# Redesigning a Minibinder for a TetR-Type Regulator, Swap by Swap

## The target and its site

The target is a TetR-type transcriptional regulator from Bacteroidota, possibly one domain of the full protein. Regulators of this family typically bind DNA and release it when a small molecule docks.

Target sequence: MRVRDDTKINTIFEATTALTSEVGLNRLTMSSIAQRAKMACGTLYIYFDSKERLLNELYMHLFVGSTLSILPSIGHLPLKKQLSIIWAKVLWFRVTNSSEVIFMHQFRYSVYASEETHKLDDQFVGFIKNLLGQGKEELIIKNIDSDLIIPLFYGYANNLARQMAMDEVEITDAIIDQTFHLCWDAIKS

The site is a mostly helical surface. Its greasy part includes the target's M60, F63, V64, L68, L71, L120, F124 and F127. Polar and charged residues surround it: E57, E116, T117, Q123, N130, Q134 and E138. A loop carrying G75 and H76 lies at one edge.

The binder is a 66-residue minibinder.

Starting binder sequence: MMSEEEREELRERIEEALEELLEEYKNKGSYSYELIKKILALAEALNYARSGDFERAREIFEEVLA

Modelled complex:
Amino acid sequence: MRVRDDTKINTIFEATTALTSEVGLNRLTMSSIAQRAKMACGTLYIYFDSKERLLNELYMHLFVGSTLSILPSIGHLPLKKQLSIIWAKVLWFRVTNSSEVIFMHQFRYSVYASEETHKLDDQFVGFIKNLLGQGKEELIIKNIDSDLIIPLFYGYANNLARQMAMDEVEITDAIIDQTFHLCWDAIKS
Amino acid sequence: MMSEEEREELRERIEEALEELLEEYKNKGSYSYELIKKILALAEALNYARSGDFERAREIFEEVLA
């Protein structure tokens, strides 16, 4: 039976995202991750029996933390309000977790991403498409293919977070509100 | 056909189930694709309930509980 210590798991995850941003996903080894996490490699293997297993579990951890965790608290709200809260979470996550975002992007396009990970991503995209579809049916969102709307939000969030980091601009509620307003105006009927 | 009371009860049950699954996720010590898939399905069910499609919300909810 494997004994799990959430503190050690978080340390392993932080070491993994940090190393990914420094040397890239493909150059990681279980040994280098363990060394960065200041633990014996054998200890790392108690928690994760392979690099692939570790990376998929890290991705799921970040996936839940980035957006999924707020869904219970917002599903009853009006559509525009739901979108504004999701935007805030998406943007805030990218600004405050840059190493994690780099990891998620590299992992998503790597050989390590399992078929189940891809299916989870597709299911989340389906959830977003359903939400946008309801907005189109309610005549509050433009009747534009959701596959064109979704990149507007994620592309802008990614580029905005990168630009803010380069310019050393701190994220604020005002910036979140203003940028949501731009996105909303682009898609509202 | 669902009454207003039954509709509100369904929404509350979906919200409670979703919160329980998120708590289970935190407590398991290893991540489960099946658990995350259920969380996403329940989030979708909440959206159907919000939009007034309570039959679809109930169908999804019952599939998750099955």

Helix 2 of the binder does most of the work. Its I36, I39, L40 and A43 face the greasy patch, Y33 hydrogen-bonds to target N56, S114 and T117, and R50 forms a salt bridge with target E138. Helix 1 adds L18, L22 and Y25, and the loop between the helices adds Y31.

Structures and rankings here are all computed; no experiment stands behind them. Each round tests swaps on the running best, which changes only when a variant ranks better.

## Round 1: L40W/N47H

This round puts W at position 40 and H at position 47, both on helix 2. The pair is predicted to be severely damaging, and the running best stays. L40 had packed on target F63, L68, Q123 and F124, while N47 hydrogen-bonded to target Q82. The variant has no reliable modelled pose, so its new contacts can't be read. Tryptophan's bulk may be too much for the space leucine filled, but N47H could share the blame.

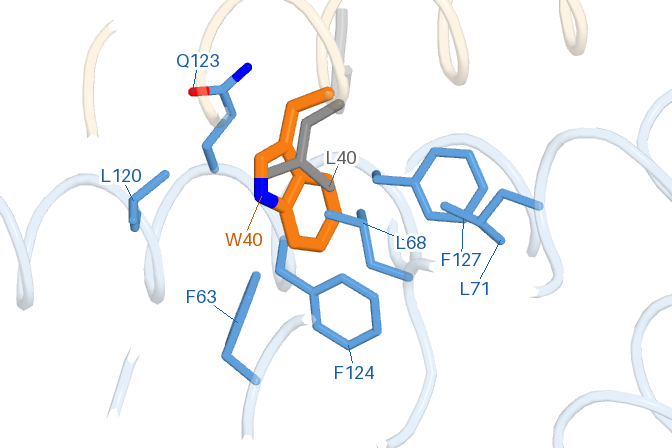
With the old side chain in gray, the new one in orange and the target in blue, L40W is laid onto the earlier pose near target F63, L68, L120, Q123 and F124. Dashes in these pictures mark polar contacts in a single prediction; the discussion ignores those that don't recur across predictions.

## Round 2: E34K/L46F/R50V/S51Y

Four helix 2 residues change together. The variant ranks far worse and is dropped. Before the swaps, E34 sat near target E116, a like-charge pairing that lysine might have relieved. L46 packed on target G75, S51 on target Q134, and R50 held target E138 by a salt bridge. Valine has no charge to offer E138, a plausible cost, but the model settles on no trustworthy pose and the four effects can't be separated.

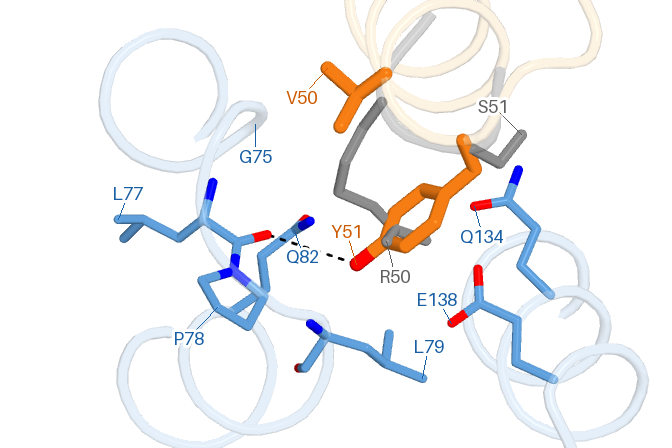
R50V and S51Y, drawn with target G75, L77, Q82, Q134 and E138.

## Round 3: Y31F/E44T/L46H/R50K

One loop swap joins three on helix 2. By the score the result is inferior, so the running best is kept. F31 touches only target H61, where Y31 also reached F13, E57 and M60 and hydrogen-bonded to H61. K50 gives up Q134 and the E138 salt bridge for a hydrogen bond to the backbone of target L77. H46 still packs on G75, and T44 makes only slight contact, as E44 did. Losing the salt bridge at 50 may be part of the cost, though nothing here separates the four swaps.

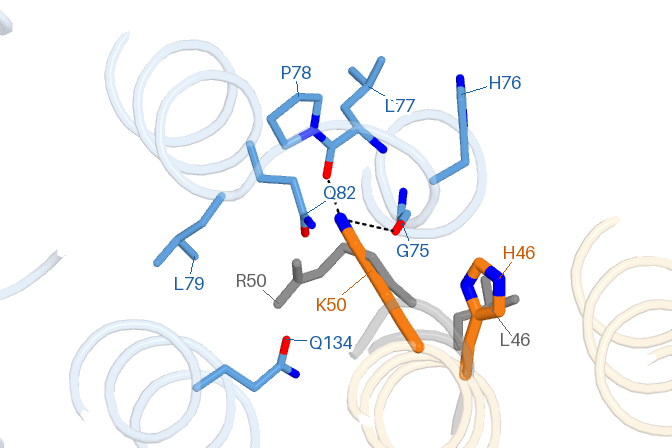
R50K and L46H, drawn with target G75, H76, L77, Q82 and Q134.

## Round 4: Y31P

Here the loop tyrosine alone becomes proline. The swap is predicted to be tolerated, with no real change in rank, and is not carried forward. P31 keeps its packing on target M60 and H61 but loses F13, E57 and the hydrogen bond to H61. Neighboring S30 picks up a hydrogen bond to target E57, which may offset some of the loss.

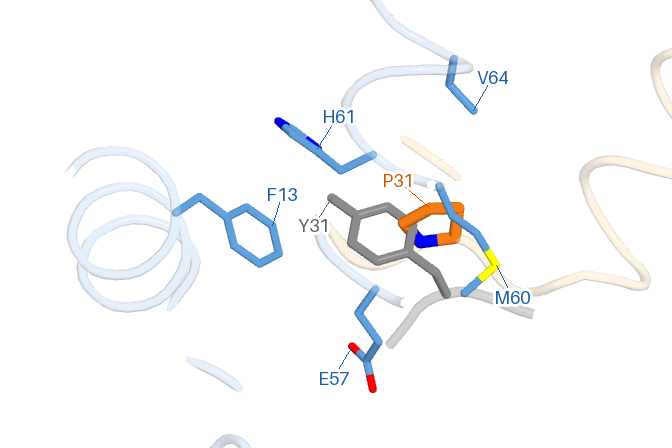
Y31P, drawn with target F13, E57, M60, H61 and V64.

## Round 5: Y31I/Y33K

Position 31 now takes isoleucine, and Y33, at the start of helix 2, takes lysine. The modelled interaction gets weaker, and the running best stands. Y33 had hydrogen-bonded to target N56, S114 and T117 and packed on M60, E116, T117 and L120. K33 instead lies near target R53, and two positive charges repel, a likely part of the cost. The whole pose also shifts, and I36 and I39 lose some of their greasy contacts, so neither swap can be blamed alone.

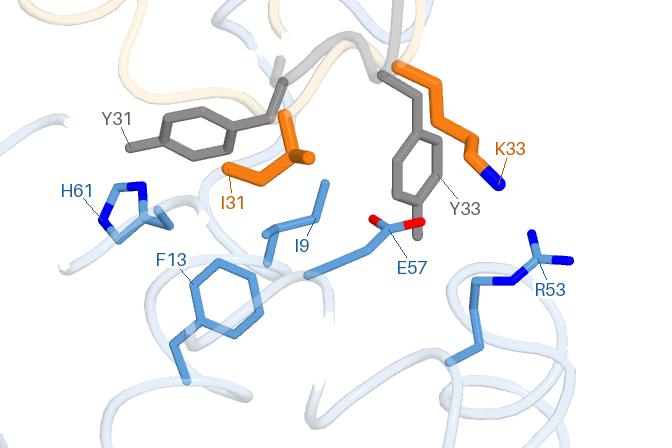
Y31I and Y33K, with the old binder laid onto the new pose, near target F13, R53, E57 and H61.

## Round 6: S30K/K37E

This round places lysine in the loop at 30 and reverses the charge at 37 on helix 2. The pair ranks about level with the running best, which remains in place. S30 had only a slight contact with target R4, and K30 has no steady one. E37 still packs on target Q123 but loses the hydrogen bond that K37's backbone made to it. The simplest inference is that neither side chain's charge counts for much here.

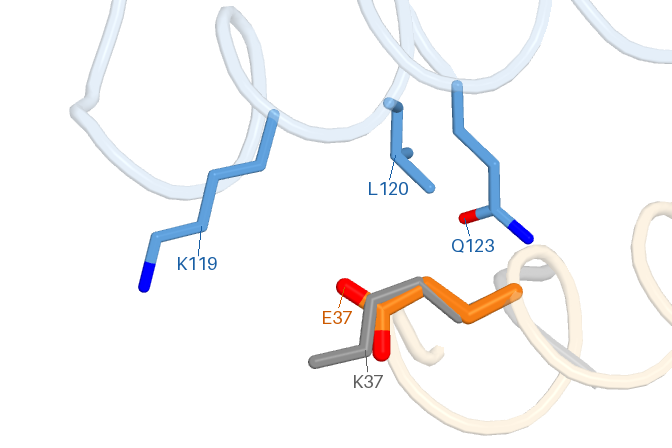
K37E, drawn with target K119, L120 and Q123.

## Round 7: E19Y/L22V/L46P/R50G

Two swaps fall on helix 1 and two on helix 2. Together they are predicted to bind far more weakly, and none is kept. L22 had packed on target P72, L46 on G75, and R50 had linked to Q134 and E138; E19 had no steady contact. Proline and glycine both tend to destabilize helices, which could explain why no dependable pose emerges, though the group hides each swap's share.

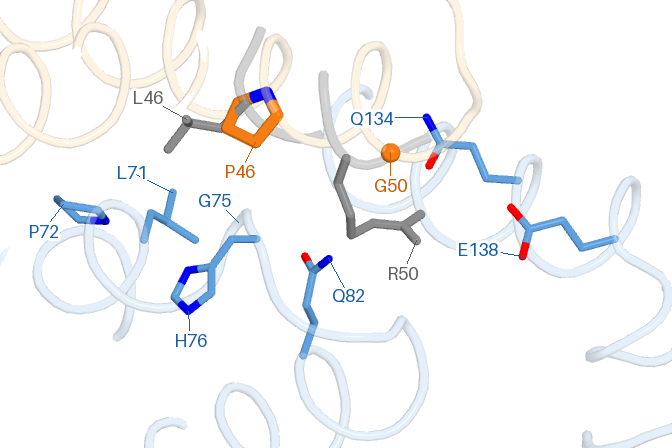
R50G and L46P, drawn with target P72, G75, H76, Q134 and E138.

## Round 8: L18Q/L40I

Glutamine replaces leucine on helix 1, and isoleucine replaces leucine at the center of helix 2. The pair is predicted to be advantageous, and both swaps join the running best. Q18 still packs on target P72. I40 keeps target F63, L68, Q123 and F124 and adds L120, while R50 loses its packing on H76. The extra greasy contact at 40 fits the gain, but L18Q may contribute too.

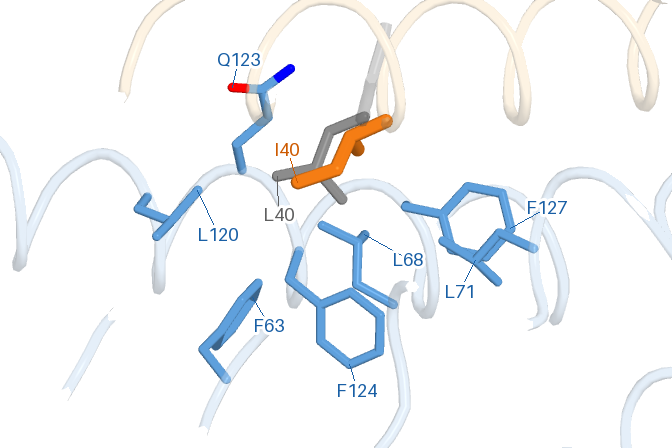
L40I, drawn with target F63, L68, L120, Q123 and F124.

## Round 9: Q18A/L22F/Y25F/R50M

Three helix 1 swaps come with one at position 50. The variant ranks far worse, and the running best is unchanged. A18 and F25 keep their predecessors' contacts, with P72 and V64, while F22 moves from P72 to target S69. The clearest loss is at 50: methionine packs on H76 but can't replace arginine's salt bridge with E138, and the hydrogen bond to Q134 goes too. That is the likeliest reason, not a proven one.

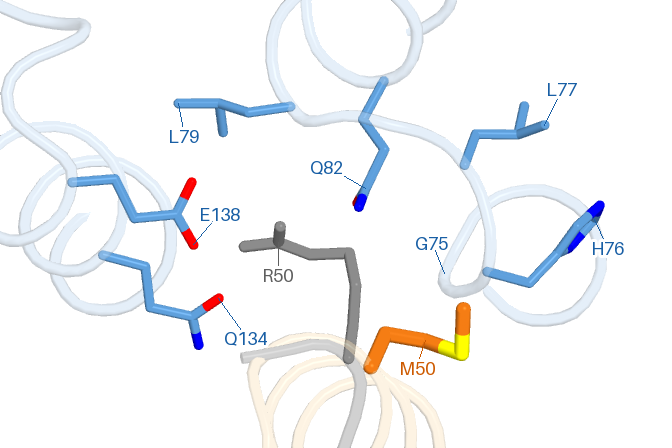
R50M, drawn with target H76, L77, Q82, Q134 and E138.

## Round 10: I36A

A single swap trims isoleucine to alanine on helix 2. By the score the variant is superior, and A36 enters the running best. The contacts don't explain it: I36 packed on target M60, F63, V64, L68 and L120, and A36 keeps only L120. Perhaps the smaller side chain relieves crowding, but nothing in the modelled contacts confirms that. Because I36A was tested alone, the predicted gain does belong to it.

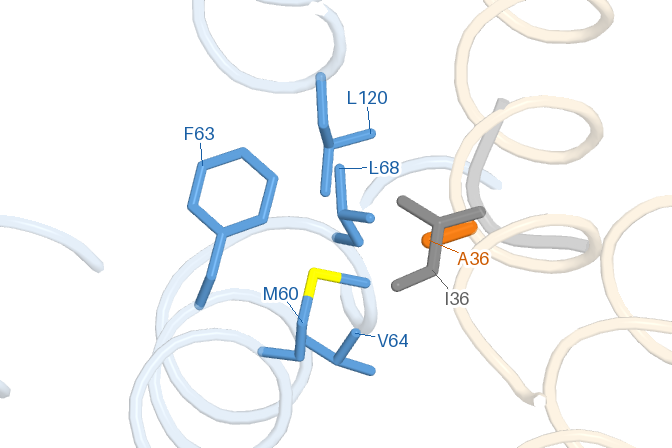
I36A, drawn with target M60, F63, V64, L68 and L120.

## Round 11: K37R

Lysine 37 becomes arginine, with nothing else altered. The swap makes no real difference to the ranking, so K37 stays. R37 keeps its packing on target Q123 and the backbone hydrogen bond to it, but no longer shows K37's salt bridge with target E116. That bridge, then, seems to add little.

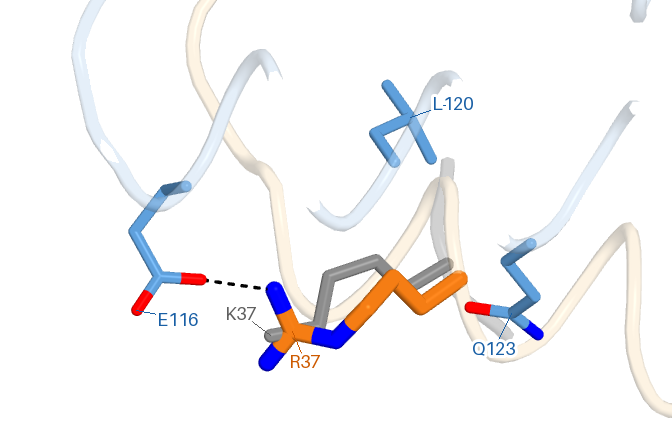
K37R, drawn with target E116, L120 and Q123.

## Round 12: Y33F/I40L

Y33 loses its hydroxyl, and position 40 returns to leucine. The modelled interaction weakens, and the running best holds. F33 keeps target E116 and L120 but loses M60 and T117. L40 gives up L120 and gains F127. Both positions change their contacts, so the cost may come from either or both.

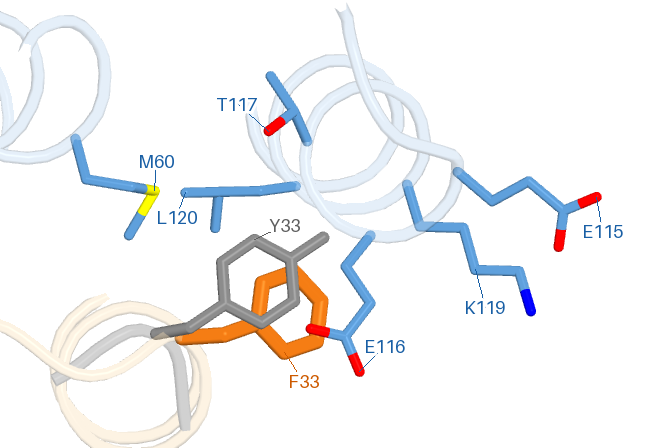
Y33F, drawn with target M60, E116, T117 and L120.

## Round 13: I40A

Now position 40 is tested alone, with alanine. The variant ranks worse and is set aside. I40 had packed on target L68, L120, Q123 and F124; A40 has only a backbone hydrogen bond to Q123. The pose shifts as well, costing Y33 its packing on E116 and T117, though Y25 gains a hydrogen bond to H61. Alanine is probably too small to fill this greasy spot.

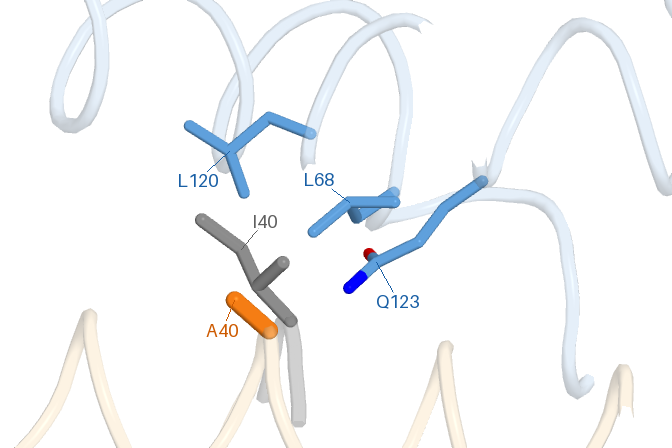
I40A, with the old binder laid onto the new pose, near target L68, L120 and Q123.

## Round 14: Y31P/K37R/A43N/E44V

Two swaps seen before return, joined by asparagine at 43 and valine at 44 on helix 2. The combination is predicted to bind more tightly, and all four enter the running best. P31 packs on target E57 and M60, where Y31 had lost steady contact. N43 keeps L71 and F127 and adds a side-chain hydrogen bond to the backbone of L71. V44 packs on F127, which E44 only grazed; a greasy side chain suits a phenylalanine better than a charged one. Y31P made no real difference alone on the starting design, nor did K37R alone in round 11, which points toward 43 and 44 without settling the matter.

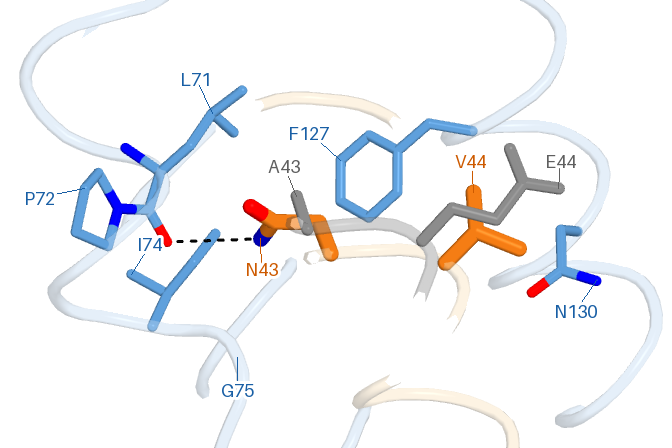
A43N and E44V, drawn with target L71, P72, G75, F127 and N130.

## Round 15: E15R/F54Y

This round reverses the charge at 15 on helix 1 and adds a hydroxyl at 54 on helix 3. Neither better nor worse, the pair is not adopted. R15 packs on target H76 just as E15 did, and position 54 has no steady target contact before or after. Unchanged contacts fit an unchanged rank.

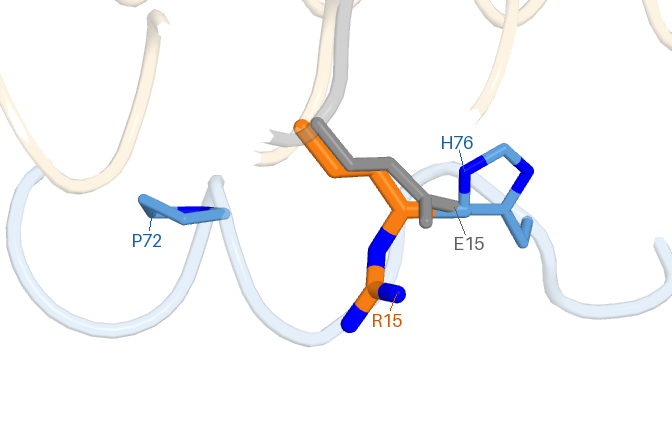
E15R, drawn with target P72 and H76.

## Round 16: E15M/Y25F/I39V/R50P

Two swaps on helix 1 accompany two on helix 2. The set is predicted to be highly damaging, and the running best survives. M15, F25 and V39 keep the contacts of the residues they replace: H76, then M60 and V64, then L68 and L71. P50 keeps nothing, losing Q134 and the E138 salt bridge. Proline is uncharged and fits poorly inside a helix, so it is the leading suspect.

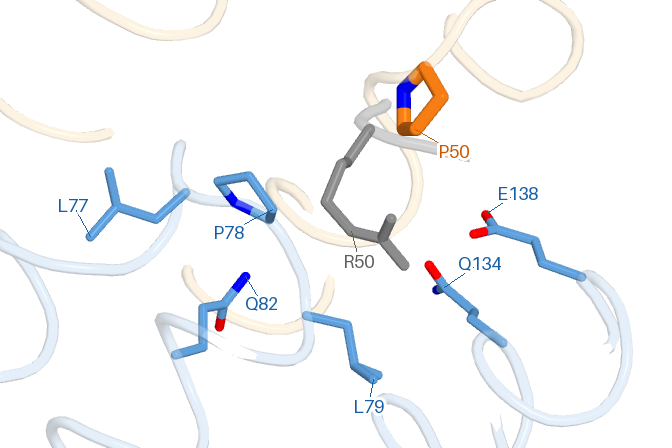
R50P, drawn with target L77, Q82, Q134 and E138.

## Round 17: S3T

Serine 3, in a loop near the binder's start, becomes threonine. The swap ranks about even and is not carried forward. Neither residue has steady contact with the target. Elsewhere E19 gains packing on P72 and N47 loses a backbone hydrogen bond to Q134, with no clear effect on the ranking.

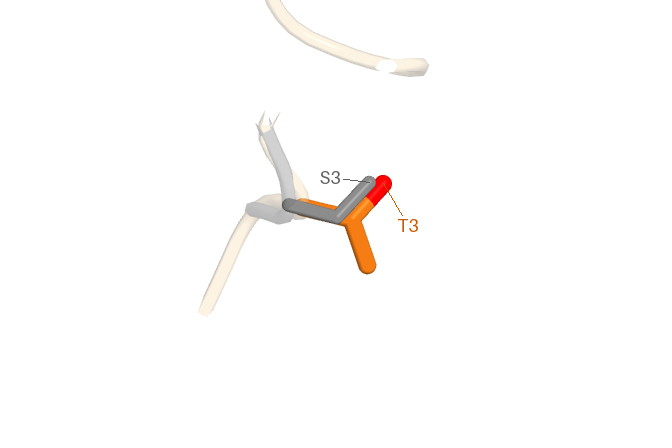
S3T, with no target residue close enough to be drawn.

## The overall best

The best design is the one reached in round 14. It carries L18Q, Y31P, I36A, K37R, L40I, A43N and E44V, and it ranks far better than the start, with a confidently predicted interface.

Final binder sequence: MMSEEEREELRERIEEAQEELLEEYKNKGSPSYELARKIIALNVALNYARSGDFERAREIFEEVLA

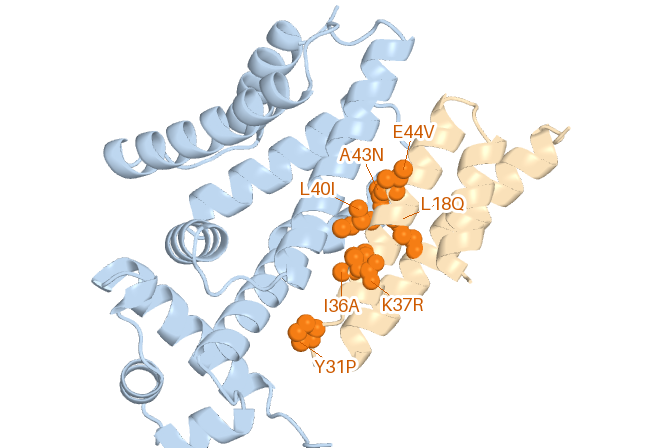
The whole final complex, with the target in pale blue, the binder in pale orange and the side chains that differ from the start as orange spheres.

## What this target wants from a binder

The predictions favor a helix that lays mid-sized greasy side chains on the target's L68, L120 and F124, framed by polar contacts. Position 40 matters most clearly: alanine alone ranks worse, isoleucine appears in a winning pair, and tryptophan and leucine appear in losing ones. Position 36 prefers alanine to isoleucine, so more contact is not always better.

At 50, the predictions favor keeping arginine, which pairs with the target's E138 and Q134. Lysine, valine, glycine, methionine and proline all fell in losing groups, though never alone. Y33 also looks worth keeping, since lysine and phenylalanine there both came in losing pairs. Asparagine at 43 and valine at 44 suit the area around L71 and F127, with credit still shared.

Positions 31 and 37 are more forgiving: proline at 31 and arginine at 37 each cost nothing alone. Swaps at 3, 15 and 54 can also be neutral. What to avoid, as far as these predictions go, is oversized or undersized residues at 40, a positive charge at 33 near the target's R53, and helix breakers or lost charge at 50.